The starting design is a nanobody that, in the modelling, finds no settled way to sit on its target, an SsgA family sporulation and cell division regulator from Streptomyces. All structures and binding outcomes here are computational estimates, and none has been measured.

Target: MSTPVDATFCYDVDDPFVVRAEFRPMHDSSVTWDLGRDLLDSGTKDTAGAGEVRVWPLLADRGDNSVFLRIGPPRASALFEIDLSGLRAWLRRTYLHVPRGSEADRIDWGALARRLLTDS

Starting nanobody: EVQLVESGGGLVQTGDSLRLSCAASGSSFSLMLTAWFRQAPGKQRELVARVHGLGITDYADFAKVRFTISRDTAKQTVYLQMSSLRPEDTAVYYCAVYYRKTAYWGQGTQVTVSS

Structure prediction before any mutation:
Amino acid sequence: MSTPVDATFCYDVDDPFVVRAEFRPMHDSSVTWDLGRDLLDSGTKDTAGAGEVRVWPLLADRGDNSVFLRIGPPRASALFEIDLSGLRAWLRRTYLHVPRGSEADRIDWGALARRLLTDS
Amino acid sequence: EVQLVESGGGLVQTGDSLRLSCAASGSSFSLMLTAWFRQAPGKQRELVARVHGLGITDYADFAKVRFTISRDTAKQTVYLQMSSLRPEDTAVYYCAVYYRKTAYWGQGTQVTVSS
């Protein structure tokens, strides 16, 4: 069942592989999901999936194109509809900040490893 | 939260091959930067190899020829294939992931390479 809802996307350069999507099906409730940035980008062009996430575009006659996002286990998945051009523009801005293939350069594994040893 | 369990370590001889495994629960490897680290006695923990996104890999210089990192997202498992093992590869090998600004570590698996 497809439900048009308000959606907010957040991208944190310090969590560079992940897009956080917040969906608001009701006025006082929201659901937040972590989505792969590259998976979401691929899904704006052609069907893409990973695990319990499936993303695909639907081109409409009048150019108000959509992206559909299915999330969750087989018995309890939810389907969301997102504006295609809006999502593409937003993703493009994230790739201007953190180019594809450069994501790991933002993570100092050495610092994280040293911190863990200190905390133990 | 993410939990990691390493396996596949053991005692082997110089020249042998060994495959380490790391099983994850709590989230998908496709959302993570995943890495193998090792720590020899008296040394700091060092990166061996990492994999992220749709399968992009990177290796430490000492590992580029002899080791291969891979993952099977259907099994939520990351592997380190080690070939032509040498005594200097003796270490505890750790699987690590970076997710939501946090690093998660397994308990480690011992690899010992005898002459």
């Amino acid at each position: 069942m497809s439900t048009p809802v308000d959606a907010t996307f957040c991208y944190d350069v310090d969590d560079p592989f992940v897009v956080r999507a917040e969906f608001r099906p009701m006025h006082d409730s929201s659901v937040t999901w972590d989505l792969g940035r590259d998976l979401l980008d691929s899904g704006t062009k052609d069907t893409a999936g990973a695990g319990e996430v499936r993303v695909w575009p639907l081109l409409a006659d009048r150019g108000d194109n959509s992206v559909f996002l299915r999330i969750g286990p087989p018995r309890a998945s939810a389907l969301f509809e997102i504006d295609l051009s809006g999502l593409r523009a937003w993703l493009r801005r994230t790739y201007l900040h953190v180019p594809r293939g450069s994501e790991a350069d933002r993570i100092d594994w050495g610092a994280l490893a040293r911190r863990l040893l200190t905390d133990s | 939260e993410v939990q990691l369990v390493e396996s596949g370590g053991g005692l082997v001889q110089t020249g042998d091959s060994l495959r380490l495994s790391c099983a994850a629960s709590g989230s998908s490897f496709s959302l993570m930067l995943t890495a193998w680290f090792r720590q020899a006695p008296g040394k700091q923990r060092e990166l061996v190899a990492r994999v992220h996104g749709l399968g992009i890999t990177d290796y430490a210089d000492f590992a580029k020829v002899r080791f291969t990192i891979s993952r099977d997202t259907a099994k939520q498992t990351v592997y380190l294939q080690m070939s032509s093992l040498r005594p200097e590869d003796t270490a505890v090998y750790y699987c690590a992931v970076y997710y939501r600004k946090t690093a998660y570590w397994g308990q480690g698996t011992q690899v010992t390479v005898s002459s």

Residues are numbered sequentially along each chain, not by an antibody scheme. Each step makes swaps in the template, the best design so far, mostly within the binder's three recognition loops, CDR1, CDR2 and CDR3.

## Step 1: CDR1 and CDR2

Problem: Is predicted binding weaker or stronger with serine 30 to arginine, leucine 31 to phenylalanine and arginine 50 to lysine?

Solution: Weaker. CDR1 gains charge and bulk while CDR2 keeps its positive charge. Neither design docks reliably, so contacts cannot explain the loss.

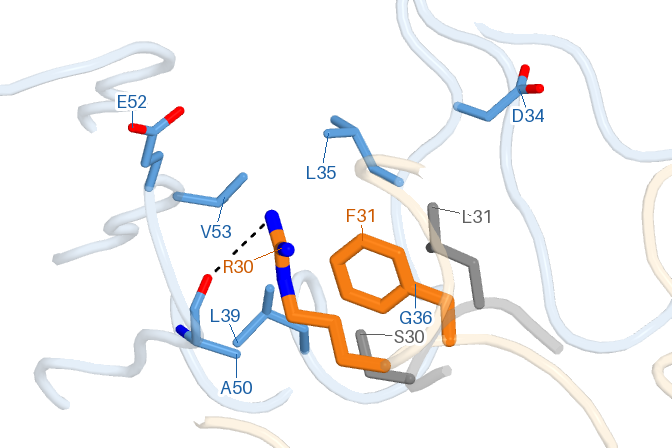
Serine 30 to arginine and leucine 31 to phenylalanine near target Asp34, Leu35 and Gly36, with old side chains gray, new ones orange and target residues blue. Throughout, dashed lines are the polar contacts of just the one model drawn; some don't hold up in repeat predictions, and the text doesn't count them.

## Step 2: Two glycines

Problem: With leucine 33 to glycine and tyrosine 98 to glycine, is the variant predicted to bind more tightly than the template?

Solution: No, less tightly. Glycines in CDR1 and CDR3 remove hydrophobic surface and add flexibility. Either might hurt, but the pose remains uncertain.

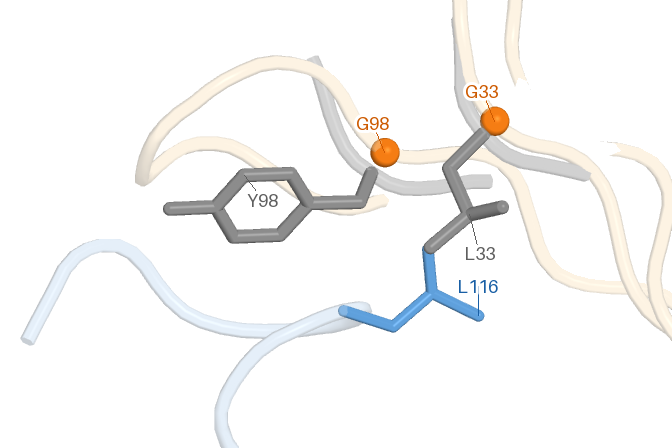
Leucine 33 and tyrosine 98 to glycine, with target Leu116 and the old binder overlaid on the new pose.

## Step 3: All three loops

Problem: Does a variant with leucine 33 to phenylalanine, histidine 52 to phenylalanine and threonine 102 to arginine hold on more tightly in the model?

Solution: Seemingly not; its grip loosens. The phenyl rings and added charge bring no dependable placement, and the cause stays open.

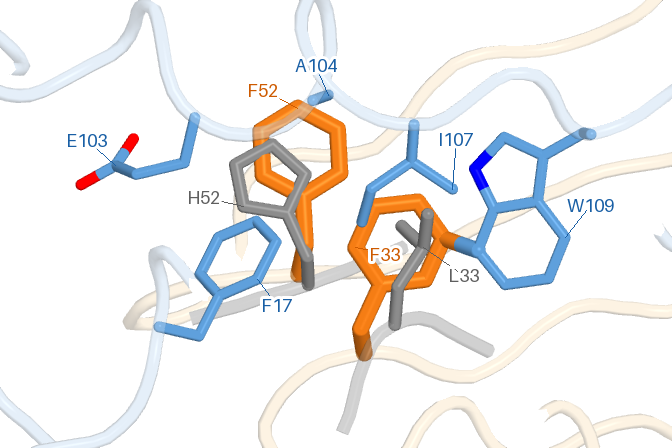
Leucine 33 and histidine 52 to phenylalanine near target Phe17, Ala104 and Trp109.

## Step 4: Positions 33 and 100

Problem: Tell me whether leucine 33 to arginine with arginine 100 to methionine gains or loses predicted affinity.

Solution: It loses affinity. A positive charge effectively moves from CDR3 to CDR1, with no trustworthy contacts to show which change matters.

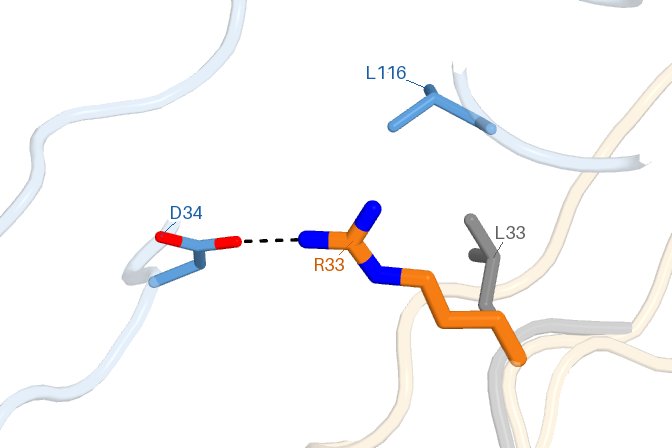
Leucine 33 to arginine, with target Asp34 and Leu116 and the old binder overlaid on the new pose.

## Step 5: Position 52

Problem: Would you keep histidine 52 to tyrosine or drop it?

Solution: Either way; predicted binding barely shifts. The histidine has no reliable placement, whereas the tyrosine rests against Phe17 in a target loop. Aromatic rings pair well, but this contact brings no clear gain, and the template stays.

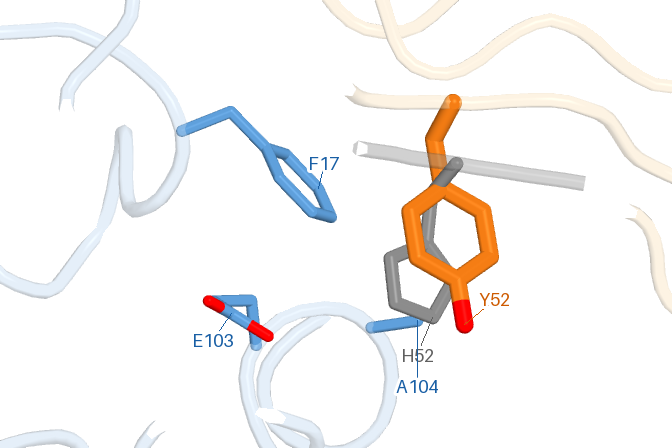
Histidine 52 to tyrosine beside target Phe17, Glu103 and Ala104.

## Step 6: Positions 33 and 103

Problem: Does leucine 33 to arginine with alanine 103 to glycine improve predicted binding, or is it a liability?

Solution: It's a liability. Both variants with binder Arg33 fare worse, hinting that charge is unwelcome there, though each has a second swap and an unresolved pose.

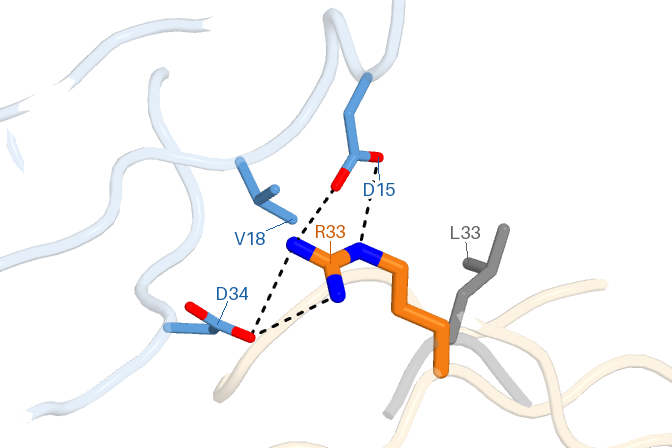
Leucine 33 to arginine, with target Asp15, Val18 and Asp34 and the old binder overlaid on the new pose.

## Step 7: CDR2 and CDR3

Problem: Is computed binding weaker or stronger with glycine 53 to leucine, tyrosine 99 to phenylalanine and arginine 100 to phenylalanine?

Solution: Weaker. CDR3 gives up a hydroxyl and a charge, and CDR2 a flexible glycine. The more hydrophobic loops still find no definite seat.

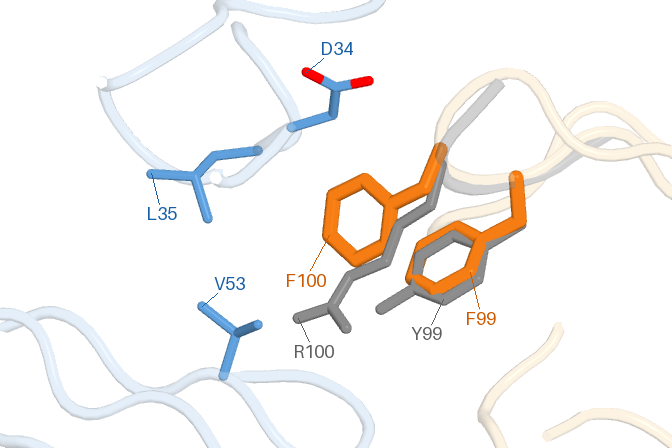
Tyrosine 99 and arginine 100 to phenylalanine, with target Asp34, Leu35 and Val53 and the old binder overlaid on the new pose.

## Step 8: Positions 53, 98 and 101

Problem: With glycine 53 to leucine, tyrosine 98 to leucine and lysine 101 to phenylalanine, is the variant expected to bind more tightly?

Solution: No, less tightly. Again, hydrophobic residues replace polar groups without settling the pose. Binder Leu53 is shared with step 7 but never tested alone.

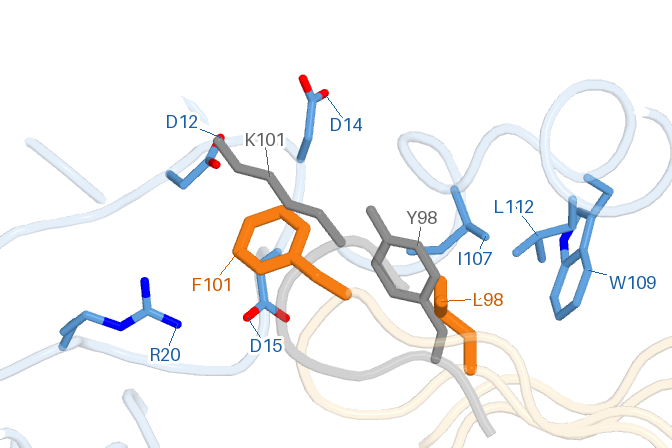
Tyrosine 98 to leucine and lysine 101 to phenylalanine near target Asp12, Asp14, Asp15 and Trp109.

## Step 9: Two branched side chains

Problem: Does a variant with leucine 33 to valine and histidine 52 to isoleucine hold on more tightly in the model?

Solution: Seemingly not; its grip loosens. Both new side chains branch near the backbone and could restrict it, but no reliable contacts confirm that.

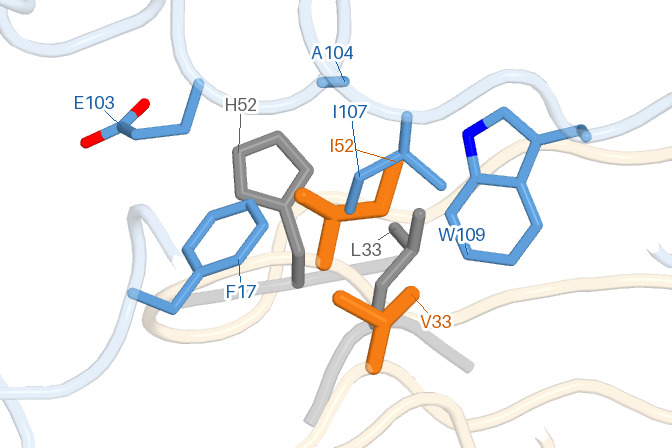
Leucine 33 to valine and histidine 52 to isoleucine near target Phe17, Ile107 and Trp109.

## Step 10: Position 31

Problem: Tell me whether leucine 31 to alanine gains or loses predicted affinity.

Solution: Neither; affinity is about unchanged. This still unplaced binder seems to get little from that CDR1 leucine. The starting design remains the template.

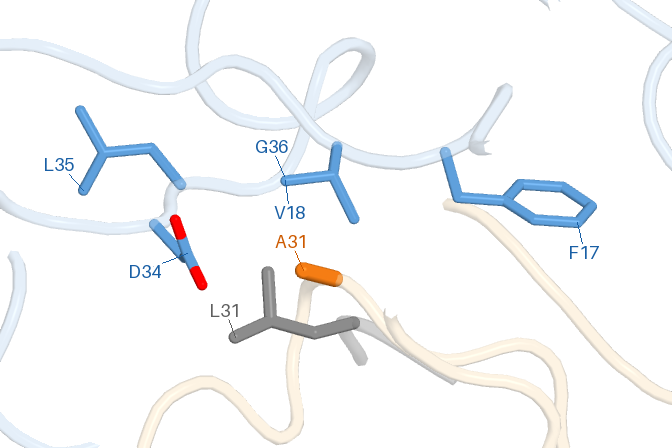
Leucine 31 to alanine near target Val18, Asp34 and Leu35.

## Step 11: Positions 28, 30 and 52

Problem: Would you keep or drop serine 28 to arginine, serine 30 to aspartate and histidine 52 to tyrosine?

Solution: Keep them; predicted binding improves greatly, and this becomes the template. The binder now has a defined pose. Its Arg28 hydrogen-bonds to the backbone of Asp34 on a target strand, its Asp30 grazes target Ala50, and its Tyr52 meets target Phe17. Since the tyrosine alone is neutral, the gain appears to need one or both CDR1 swaps.

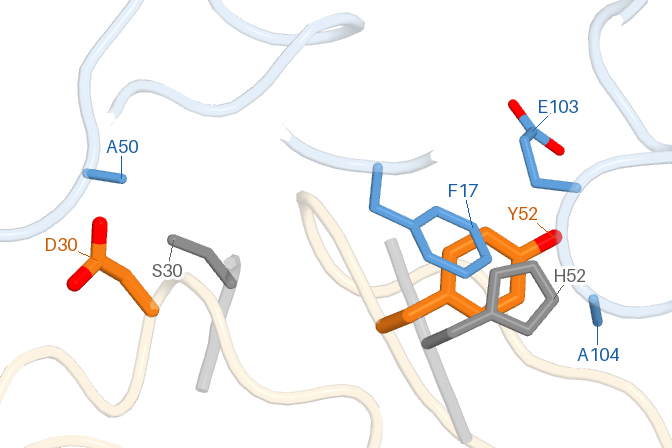
Serine 30 to aspartate and histidine 52 to tyrosine, with target Phe17, Ala50, Glu103 and Ala104.

## Step 12: Positions 52 and 97

Problem: Does tyrosine 52 to methionine with valine 97 to tyrosine improve modelled binding, or is it a liability?

Solution: It's a serious liability. Binder Met52 keeps the contact with target Phe17 and adds Ala104. In CDR3, Val97 brushes target Trp109, while Tyr97 finds no lasting partner. Losing one ring or accommodating the other may be costly; the contacts do not decide.

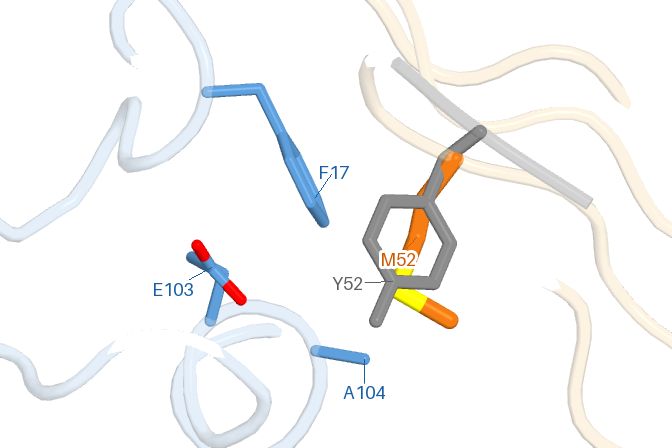
Tyrosine 52 to methionine beside target Phe17, Glu103 and Ala104.

## Step 13: Position 28

Problem: Is predicted binding weaker or stronger with arginine 28 to threonine?

Solution: Much weaker. The hydrogen bond to the target's Asp34 backbone disappears, and threonine makes no stable contact. New interactions elsewhere, including a salt bridge from binder Arg50 to target Asp105, do not compensate. This lone swap shows that the arginine matters, probably because it reaches a backbone that a short side chain cannot.

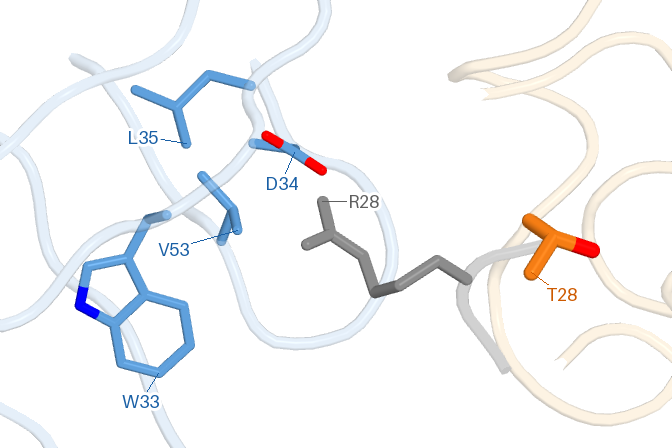
Arginine 28 to threonine near target Trp33, Asp34, Leu35 and Val53.

## Step 14: Positions 31 and 101

Problem: With leucine 31 to alanine and lysine 101 to arginine, is the variant predicted to bind more tightly than the template?

Solution: No, far less tightly. Binder Leu31 nestles against target Val18, Asp34 and Leu35, which alanine only skims. Binder Arg101 retains the lysine's salt bridge to target Asp12 but loses its packing against Asp14 and Asp15. This acidic loop may fit lysine better despite the equal charge, though neither swap is isolated here.

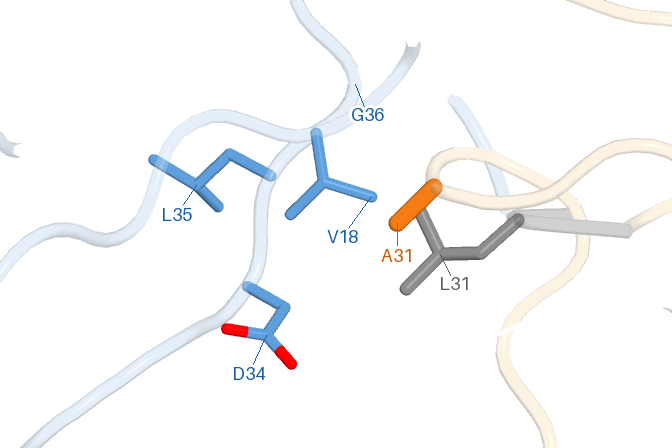
Leucine 31 to alanine beside target Val18, Asp34, Leu35 and Gly36.

## Step 15: Positions 31, 33 and 102

Problem: Does a variant with leucine 31 to glycine, leucine 33 to tyrosine and threonine 102 to serine hold on more tightly in the model?

Solution: Seemingly not; its grip loosens sharply. The defined pose is lost. In the template, binder Leu31 lies along the target strand, Leu33 fits against target Phe17, Ile107 and Trp109, and Thr102 just reaches target Leu112. Tyrosine may crowd that hydrophobic patch, or glycine may slacken CDR1.

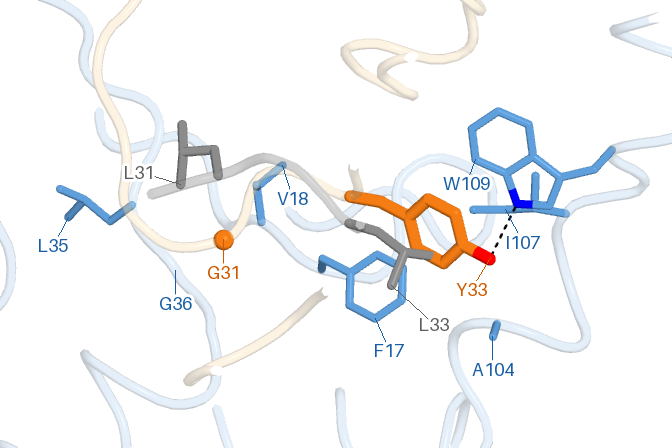
Leucine 31 to glycine and leucine 33 to tyrosine near target Phe17, Val18, Ile107 and Trp109.

## Step 16: Two alanines

Problem: Tell me whether leucine 31 to alanine with leucine 33 to alanine gains or loses computed affinity.

Solution: It gains affinity and becomes the template. Binder Ala31 keeps target Val18 but gives up packing against Asp34 and Leu35. Binder Ala33 keeps target Phe17 and Trp109 but not Ile107, and several other contacts with Trp109 fade. However, binder Asp30 now hydrogen-bonds to the target's Gly36 backbone and leans on Leu39, so the smaller pair may let CDR1 settle closer. Ala31 also appears in step 14, so its value probably depends on the accompanying swaps.

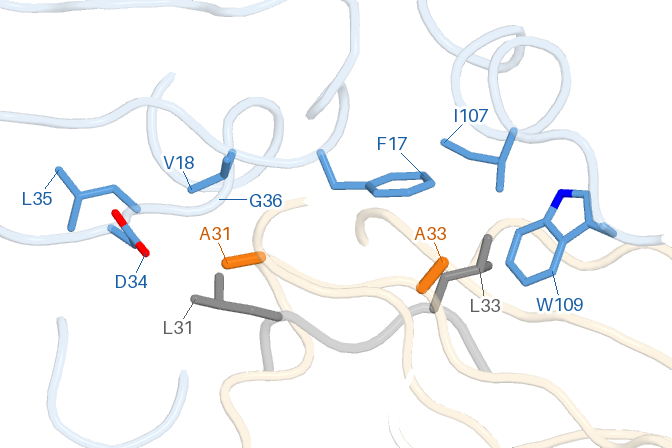
Leucines 31 and 33 to alanine near target Phe17, Val18, Gly36 and Trp109.

## Step 17: Position 103

Problem: Would you keep alanine 103 to leucine or drop it?

Solution: Keep it; predicted binding improves, giving a new template. In CDR3, alanine touches only target Leu112, while leucine also reaches Trp109 on the same helix. Covering more of this hydrophobic face plausibly outweighs two costs: binder Arg45 leaves target Ala113 and Leu116, and binder Asp58 approaches the similarly charged target Asp105.

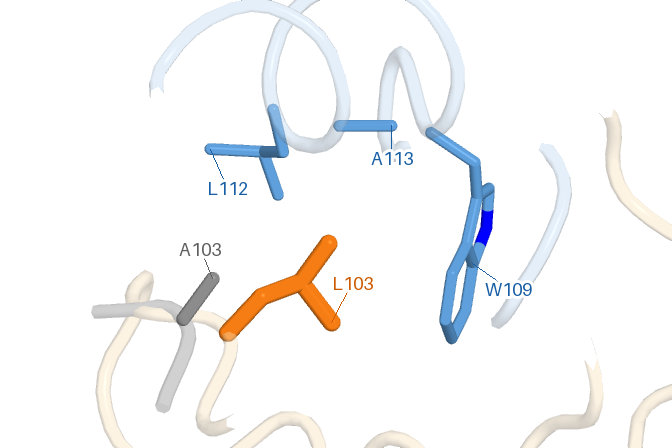
Alanine 103 to leucine beside target Trp109, Leu112 and Ala113.

## Step 18: Three aromatic rings

Problem: Do alanine 31 to tyrosine, arginine 50 to tryptophan and isoleucine 56 to tyrosine improve predicted binding, or are they a liability?

Solution: Together they are a large liability. Where binder Ala31 touches lightly, tyrosine presses on target Val18, Gly36 and Leu39 and hydrogen-bonds to the Asp34 backbone. Yet binder Asp30 loses its hold on Gly36 and Leu39, suggesting displacement. Binder Trp50 gains target Phe17 but forfeits the arginine's Trp109 contact and Asp105 salt bridge. Binder position 56 shifts from target Gly101 to Arg100. The rings seem to cost more than they supply.

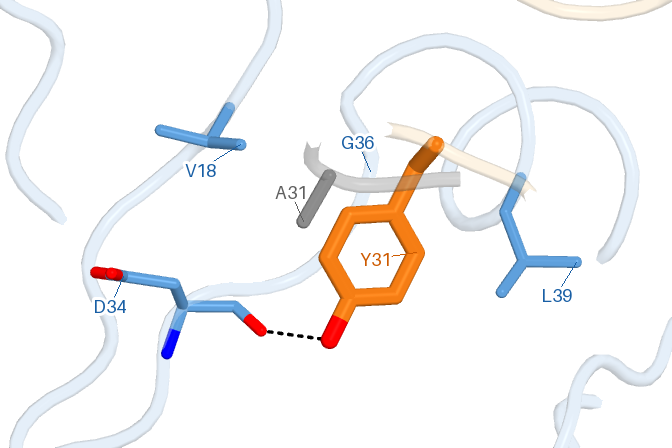
Alanine 31 to tyrosine beside target Val18, Asp34, Gly36 and Leu39.

## The resulting design

The best design comes from step 17 and carries Arg28, Asp30, Ala31, Ala33, Tyr52 and Leu103. Its modelled interface is confident, and its predicted binding far exceeds that of the start.

Final nanobody: EVQLVESGGGLVQTGDSLRLSCAASGSRFDAMATAWFRQAPGKQRELVARVYGLGITDYADFAKVRFTISRDTAKQTVYLQMSSLRPEDTAVYYCAVYYRKTLYWGQGTQVTVSS

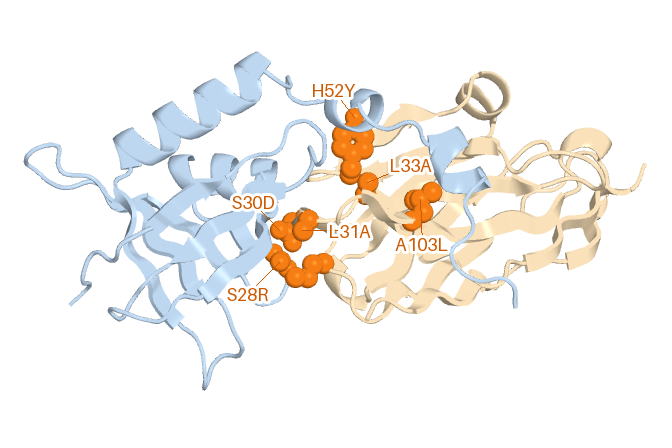
The final complex, with the target pale blue, the binder pale orange and side chains that differ from the start as orange spheres.

## What the target wants

Along the target strand from Asp34 to Gly36, the predictions favor backbone hydrogen bonds from a long arginine at binder position 28 and an aspartate at 30, with alanines at 31 and 33 apparently leaving room.

On the hydrophobic patch of target Phe17, Trp109 and Leu112, they favor binder Leu103, alongside Tyr52, Tyr98 and framework Phe37. Around it, the model pairs binder Arg50 with target Asp105, binder Lys101 with target Asp12, and binder Tyr99 and Arg100 with target Asp34.

The clearest thing to avoid is shortening binder Arg28. Less certainly, since these swaps come only in combinations, the predictions disfavor rings or glycine at binder positions 31 and 33, charge at 33, and replacing Arg50, Tyr98 or Lys101.